A helix that mixes charged, polar and greasy side chains poses an awkward problem for a binder, which must cover the greasy ones while compensating any polar group it strips of water. Such a helix, with neighbouring loop, strand and helical residues, formed the site on this target, the 7,8-dihydroneopterin aldolase of a Chlamydiota bacterium. The binder was a 122-residue nanobody. All structures and binding changes described here were computed predictions, not laboratory observations.

Target sequence: MRGIIKIADLKVRCTIGVSSEEREKEQELSIDLDLESNFSKCVTTDAIEDAINYDEVIQLVRQTALSKPFRLLETFASELLHALFESFPVSWAKITVKKPALCAAIELERRR

Starting nanobody: QVQLQESGGGLVQAGGSLRLSCAASGNIRSIDVMGWYRQAPGKEREFVASITALGHTYYADSVKGRFTISRDNAKNTVYLQMNSLKPEDTAVYYCAVVSLIDEPTYTTKRYWGQGTQVTVSS

In silico complex, binder last:
């Protein structure tokens, strides 16, 4: 049974921007995540250890956003995808990173 | 308040190695990220390496393959093993720690060390 976990409007603060001046200030990003995984075991056992833990995903997103200064949203999204695939049994993921102050967003997806 | 104590800097010949340490102490609730930045004279402070609480590591392109970051969670200490040092690595190295200070809002604060000088002679 394939299923999608959706996390919407996750707010994170990070230092991101092309110029060094932009990177000196924390900015708020809004992140949407779609994570595809196999739900067959967790729907049978009803056990958290057989499911992707939403709190662990949120901590991964926050820690990735805080890990280094990023110039591009694309680079941040790429690093976050990499970390998600390393840490969780996902087969496909889509990340939308929104910079609300500029009404701009990027979307990145990966299958594996 | 969090206090950072850096050590391990010094003078080394090109091709040599150094190991930096940074111990965090004080009112520490949760450390999300520990890492290193550096600043050479006349240049902006630049990112070197970091390690998250979950163990993910990140490196600047200029140091990949030569530097290794690690942490000891029991001691709240981050280490930077610097191998194959080049004169271009000469800088003051600053420890940085990002700690969670308010759990309901996920508010964090970044703390900086005083810096330790690394000088690589050619």

Residues are numbered sequentially along each chain, not by an antibody scheme. In the nanobody's first binding loop, CDR1, D32 formed a salt bridge with target R62, and V33 lay against target L66 and S67. CDR2, including positions 50 to 58, met target Q63 and S67 and reached a second helix bearing target E86 and S87. In CDR3, V98 touched target L66 and Y106 target R62, while framework residues Y37 and F47 covered target P69. Each design was made from, and compared with, the best so far, called the baseline.

According to the structural model, S50→T with Y106→E greatly decreased binding. Threonine kept serine's hydrogen bond to the backbone of target S67 and added packing there. Glutamate lost the tyrosine's contact with target R62, and CDR2 lost hydrogen bonds to target Q63 and E86. Either edit could have been responsible.

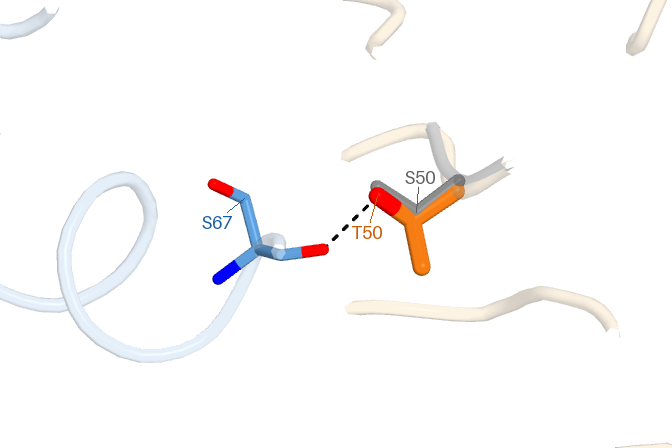
S50→T beside target S67, with the old side chain gray, the new one orange and the target blue. Throughout, dashed lines are the polar contacts of just the one model drawn; only those that persist from model to model count as bonds in the text.

Once S50→K and V98→I were introduced, the nanobody was predicted to bind far more loosely. The variant could not be placed reliably, so its contacts were unknown. Serine and valine had sat directly against target S67 and L66 respectively, and larger side chains may not have fitted.

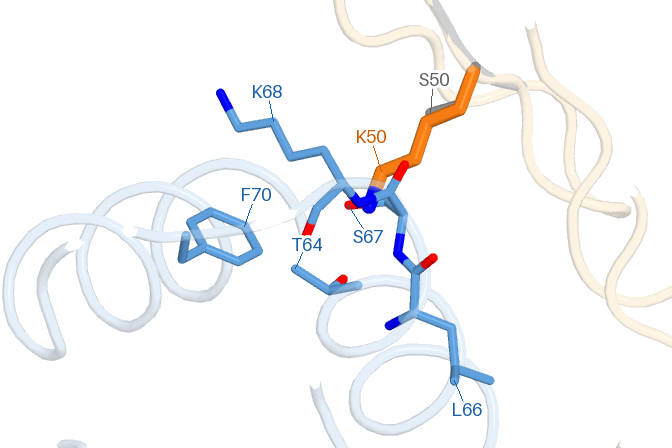
S50→K laid onto the baseline's pose, with target T64, L66, S67, K68 and F70.

The binder was altered by R29→L, T52→I and H56→N, and its predicted grip tightened. Isoleucine kept threonine's packing against target Q63 and extended it to S67, plausibly because it offered the helix more hydrocarbon surface. The smaller asparagine retained a hydrogen bond to target S87 but gave up histidine's contacts with target A83 and E86. Position 29 had no lasting contact in either form. No edit could be credited alone, and all three entered the baseline.

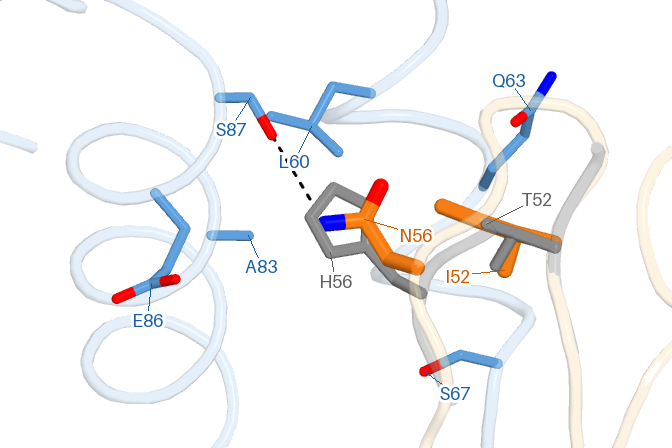
H56→N and T52→I with target L60, Q63, S67, A83, E86 and S87.

In the model, V33→I with R110→K decreased binding. Isoleucine met target L66 and S67 as valine had, while lysine lost arginine's faint touch on L66. Binder L100 gained packing and N56 a hydrogen bond, but D32 lost its salt bridge and I52 and L54 lost some packing. The extra carbon at position 33 may have shifted how the loops sat.

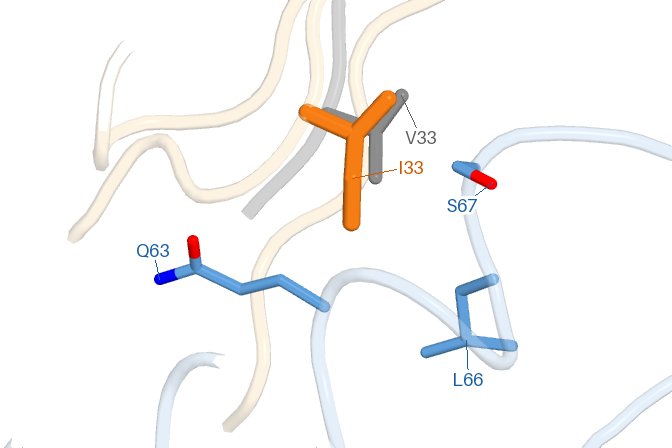
V33→I with target Q63, L66 and S67.

With I52→N and L100→Q in place, the nanobody was expected to bind more loosely. Asparagine stayed against target Q63 but replaced packing on target S67 with a hydrogen bond, and binder L54 lost its backbone bond to Q63. Glutamine lost leucine's marginal contact with target R62. A new hydrogen bond need not help, since its partners must first give up their bonds to water.

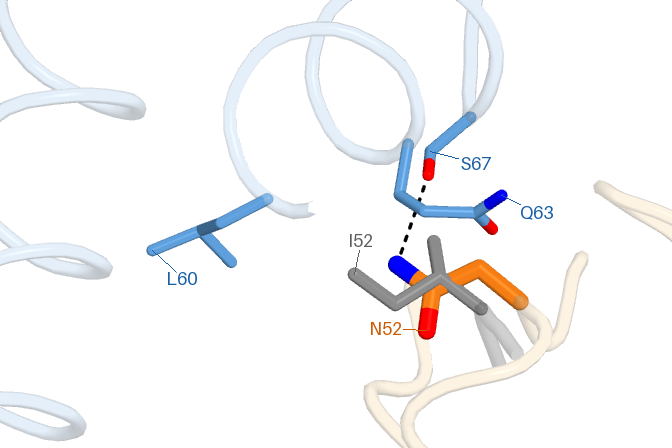
I52→N with target L60, Q63 and S67.

The edits V33→R, V98→L and T107→K loosened the computed grip greatly. No trustworthy bound arrangement emerged. Both valines had rested on target L66, whereas T107 had no stable contact, so crowding or an ill-placed charge near that leucine was a reasonable guess at the cause.

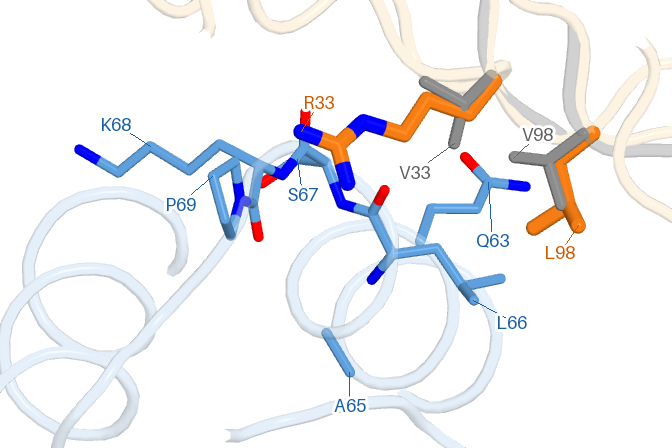
V33→R and V98→L laid onto the baseline's pose, with target Q63 and A65 through P69.

The model indicated that V33→Y with L100→W sharply decreased binding. Tyrosine still lay against target L66 and S67, and tryptophan found no steady partner. As with isoleucine at position 33, binder D32 lost its salt bridge to target R62, suggesting that bulk there could preserve local contacts yet disturb neighbouring ones.

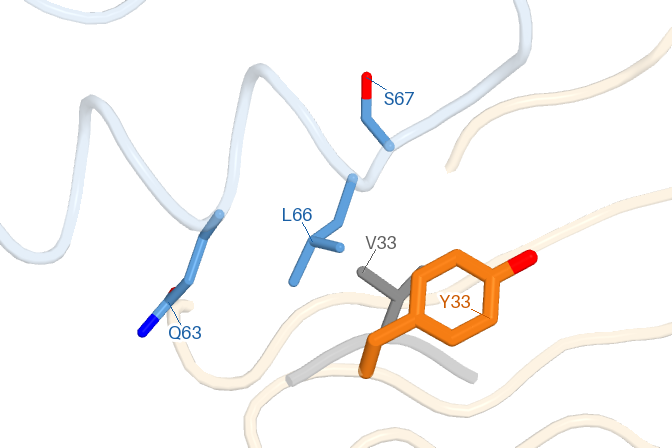
V33→Y with target Q63, L66 and S67.

Once it carried S50→V and Y106→Q, the nanobody was predicted to bind much more loosely. Valine touched target S67 but had no hydroxyl to bond with its backbone. Glutamine only grazed target R62, whose long side chain had rested against the tyrosine, and the salt bridge from binder D32 also disappeared.

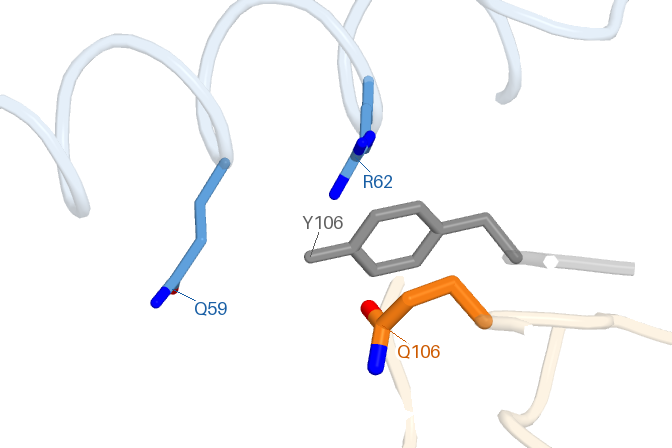
Y106→Q with target Q59 and R62.

The binder was changed by N56→V and T107→Y, which loosened its modelled grip. Valine traded the hydrogen bond to target S87 for packing against target A83, while position 107 still made no lasting contact. This suggested that a polar partner suited that end of the second helix better.

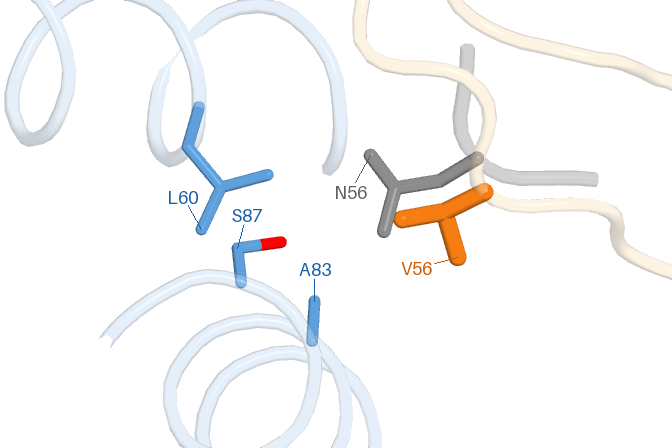
N56→V with target L60, A83 and S87.

According to the model, S50→T with T108→E greatly decreased binding. Threonine 50 again kept the bond to target S67. Glutamate turned a glancing contact with target R62 into a salt bridge, but binder Y106 lost its packing on that arginine, and V33 its packing on target S67. An exposed salt bridge often earns little, because water already stabilizes both charges.

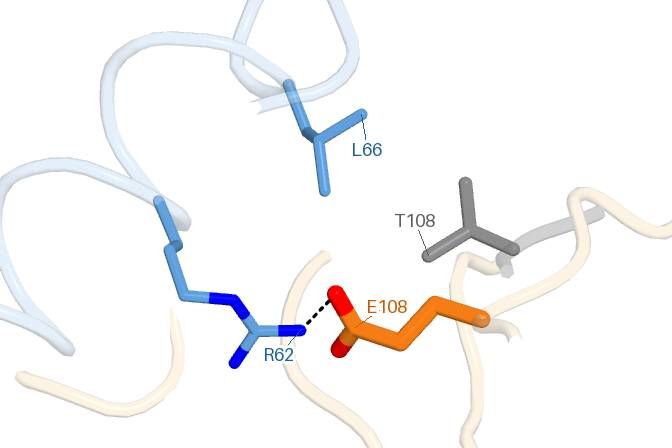
T108→E with target R62 and L66.

After S50→M and L100→I were made, predicted binding was far looser. Methionine lay against target S67 without serine's hydrogen bond, and isoleucine lost the light touch on target R62. Binder V33 and L54 also lost packing on the helix, as might happen if the longer side chain propped the surfaces apart.

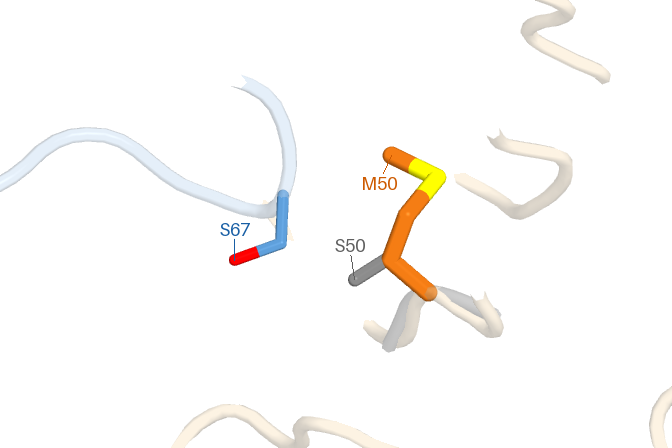
S50→M beside target S67.

The binder received I52→N, V98→D and Y106→W, and its computed grip loosened greatly. Tryptophan reached target Q59 as well as R62, but position 52 lost target S67 and binder L54 lost its contacts with target Q59 and Q63. Aspartate put a charge where valine had met the greasy target L66, probably a costly pairing, though it was not tested alone.

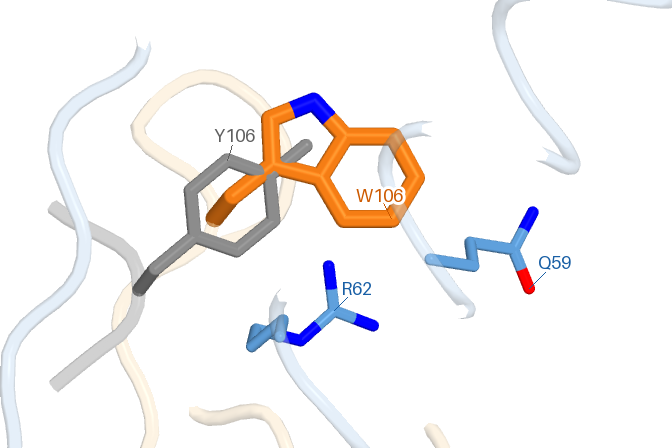
Y106→W with target Q59 and R62.

In the structural model, Y58→F with S99→R increased binding. Tyrosine had been hydrogen-bonded to target T64 in the baseline; phenylalanine, lacking the hydroxyl, packed against it and stayed on target S67. Position 99 had no stable contact before or after. Binder N56 gained a bond to target E86 and T108 packed against target L66, although the D32 salt bridge and some packing by I52 and V98 were lost. This mixed exchange did not clearly explain the gain. Both edits joined the baseline.

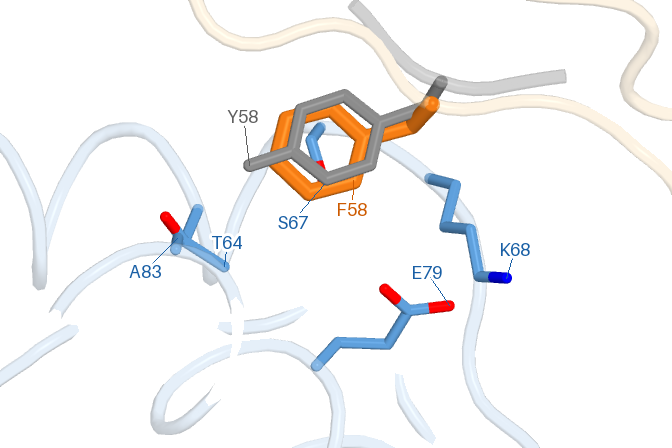
Y58→F with target T64, S67, K68, E79 and A83.

Once F58→E and R110→P were introduced, the nanobody was expected to bind far more loosely. Glutamate formed a salt bridge with target K68, but abandoned the ring's packing on target T64 and S67 and sat near the similarly charged target E79. Proline lost a faint contact with target L66 and may also have constrained the backbone of CDR3.

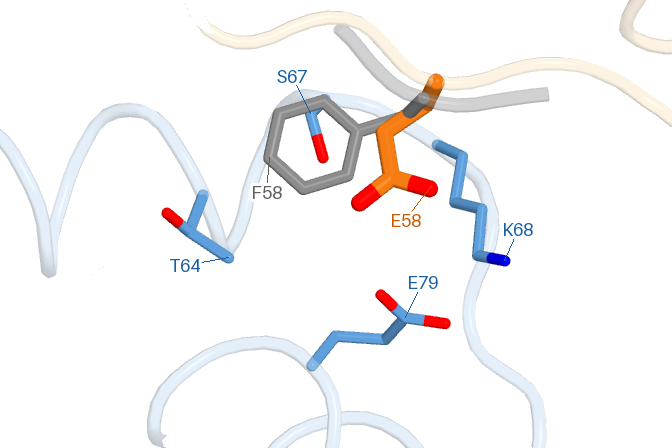
F58→E with target T64, S67, K68 and E79.

The binder was altered by T108→I and R110→S, and its predicted grip loosened. Threonine had been touching target L66 and bonding to target E26. Isoleucine kept those partners, bonding through the backbone, and added target R13 and C14, while serine made no lasting contact. However, binder D32 and L54 lost contacts with target Q63, so gains at CDR3 may have come at the expense of the other loops.

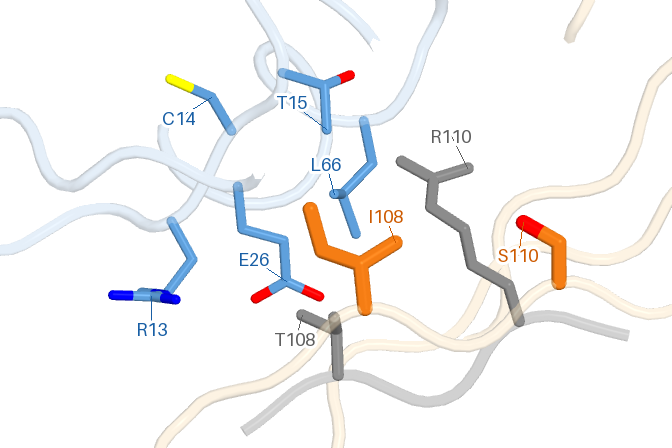
T108→I and R110→S with target R13, C14, T15, E26 and L66.

By the model's estimate, A53→P with Y106→V decreased binding. Proline, which has no backbone NH to donate, replaced alanine's hydrogen bond to target Q63 with simple packing. Valine still met target R62, though it had less surface to offer than tyrosine. Either change could have mattered.

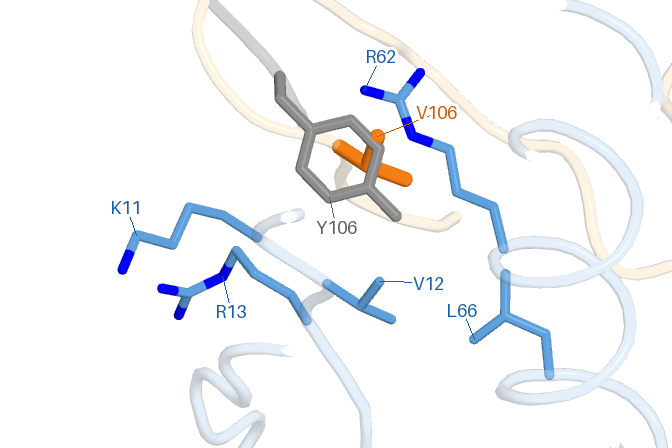
Y106→V with target K11, V12, R13, R62 and L66.

With D32→L and R110→Q in place, the nanobody was predicted to bind more tightly. Aspartate, already without its salt bridge, had been bonded to target Q63; leucine merely brushed target Q63 and L66, and glutamine 110 had no steady partner. Elsewhere, binder I52 regained target S67, F58 reached target E79 and T105 made a backbone bond to target R13, while T108 lost contacts. The benefit therefore seemed indirect. Both edits were carried into the baseline.

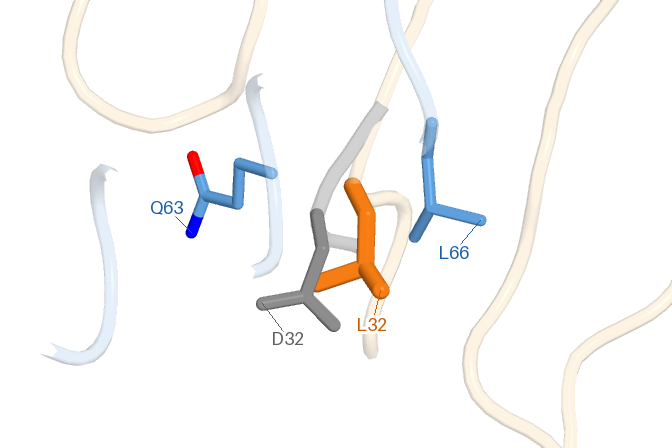
D32→L with target Q63 and L66.

The edits S50→I and T107→Q loosened the modelled grip greatly. Isoleucine exchanged the hydrogen bond to target S67 for packing. Threonine 107 had by now been bonded to target R13; glutamine was not, and the backbone bonds from binder T105 and Y106 to that arginine vanished too.

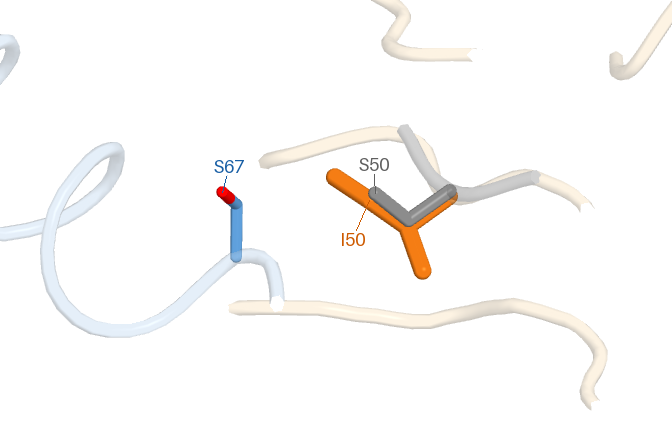
S50→I beside target S67.

According to the structural model, L54→K with Y106→Q left binding about the same, so the baseline stood. Lysine kept the backbone bond to target Q63 and the packing on target L60 and Q63, presumably through its hydrocarbon stem, and traded target Q59 for a salt bridge with target E56. Glutamine stayed against target R62 but lost the backbone bond to target R13. Gains and losses may have cancelled.

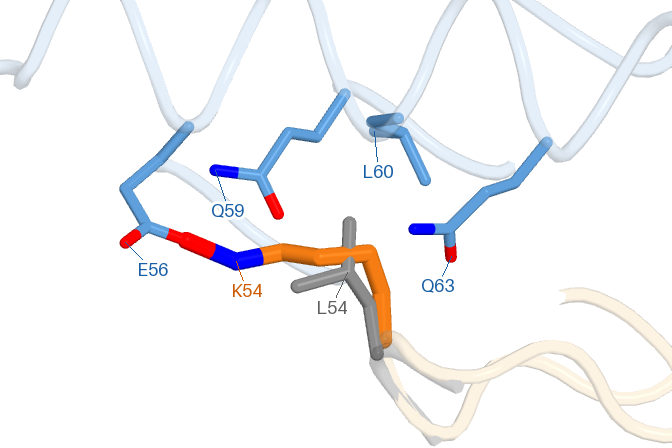
L54→K with target E56, Q59, L60 and Q63.

The best design overall combined R29→L, D32→L, T52→I, H56→N, Y58→F, S99→R and R110→Q. It was predicted to bind far better than the starting nanobody, and its interface was modelled with confidence.

Final nanobody: QVQLQESGGGLVQAGGSLRLSCAASGNILSILVMGWYRQAPGKEREFVASIIALGNTFYADSVKGRFTISRDNAKNTVYLQMNSLKPEDTAVYYCAVVRLIDEPTYTTKQYWGQGTQVTVSS

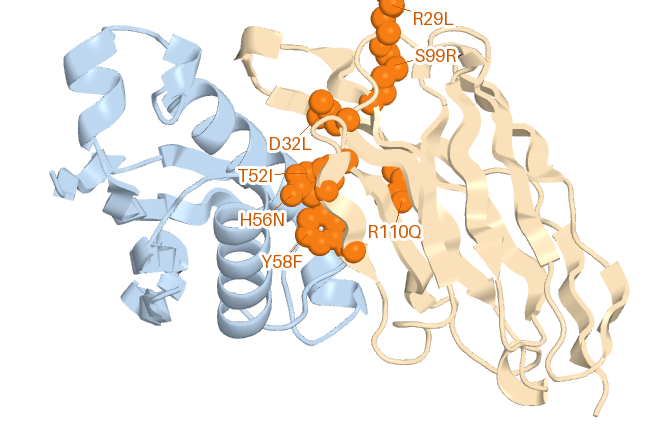
The final complex, with the target pale blue, the binder pale orange and side chains that differ from the start as orange spheres.

The predictions favored a binder seated closely along the target helix from Q59 to S67, with framework Y37 and F47 covering the loop beyond. Since edits always came in groups, each preference remained an inference. The clearest was for serine at binder position 50, small and bonded to the backbone of target S67: every design that replaced it fared far worse, even when threonine kept the bond. Around it, the predictions favored compact valines at 33 and 98, hydrophobic I52 and F58, and backbone bonds from positions 53 and 54 to target Q63. At the edges, they favored polar N56 facing target E86 and S87, Y106 against target R62, and hydrogen bonds from residues 105 to 107 to target R13. They disfavored added bulk at 33 or 50, asparagine at 52, proline at 53, acidic side chains at 58 or 98, and new salt bridges bought at the cost of packing on the helix.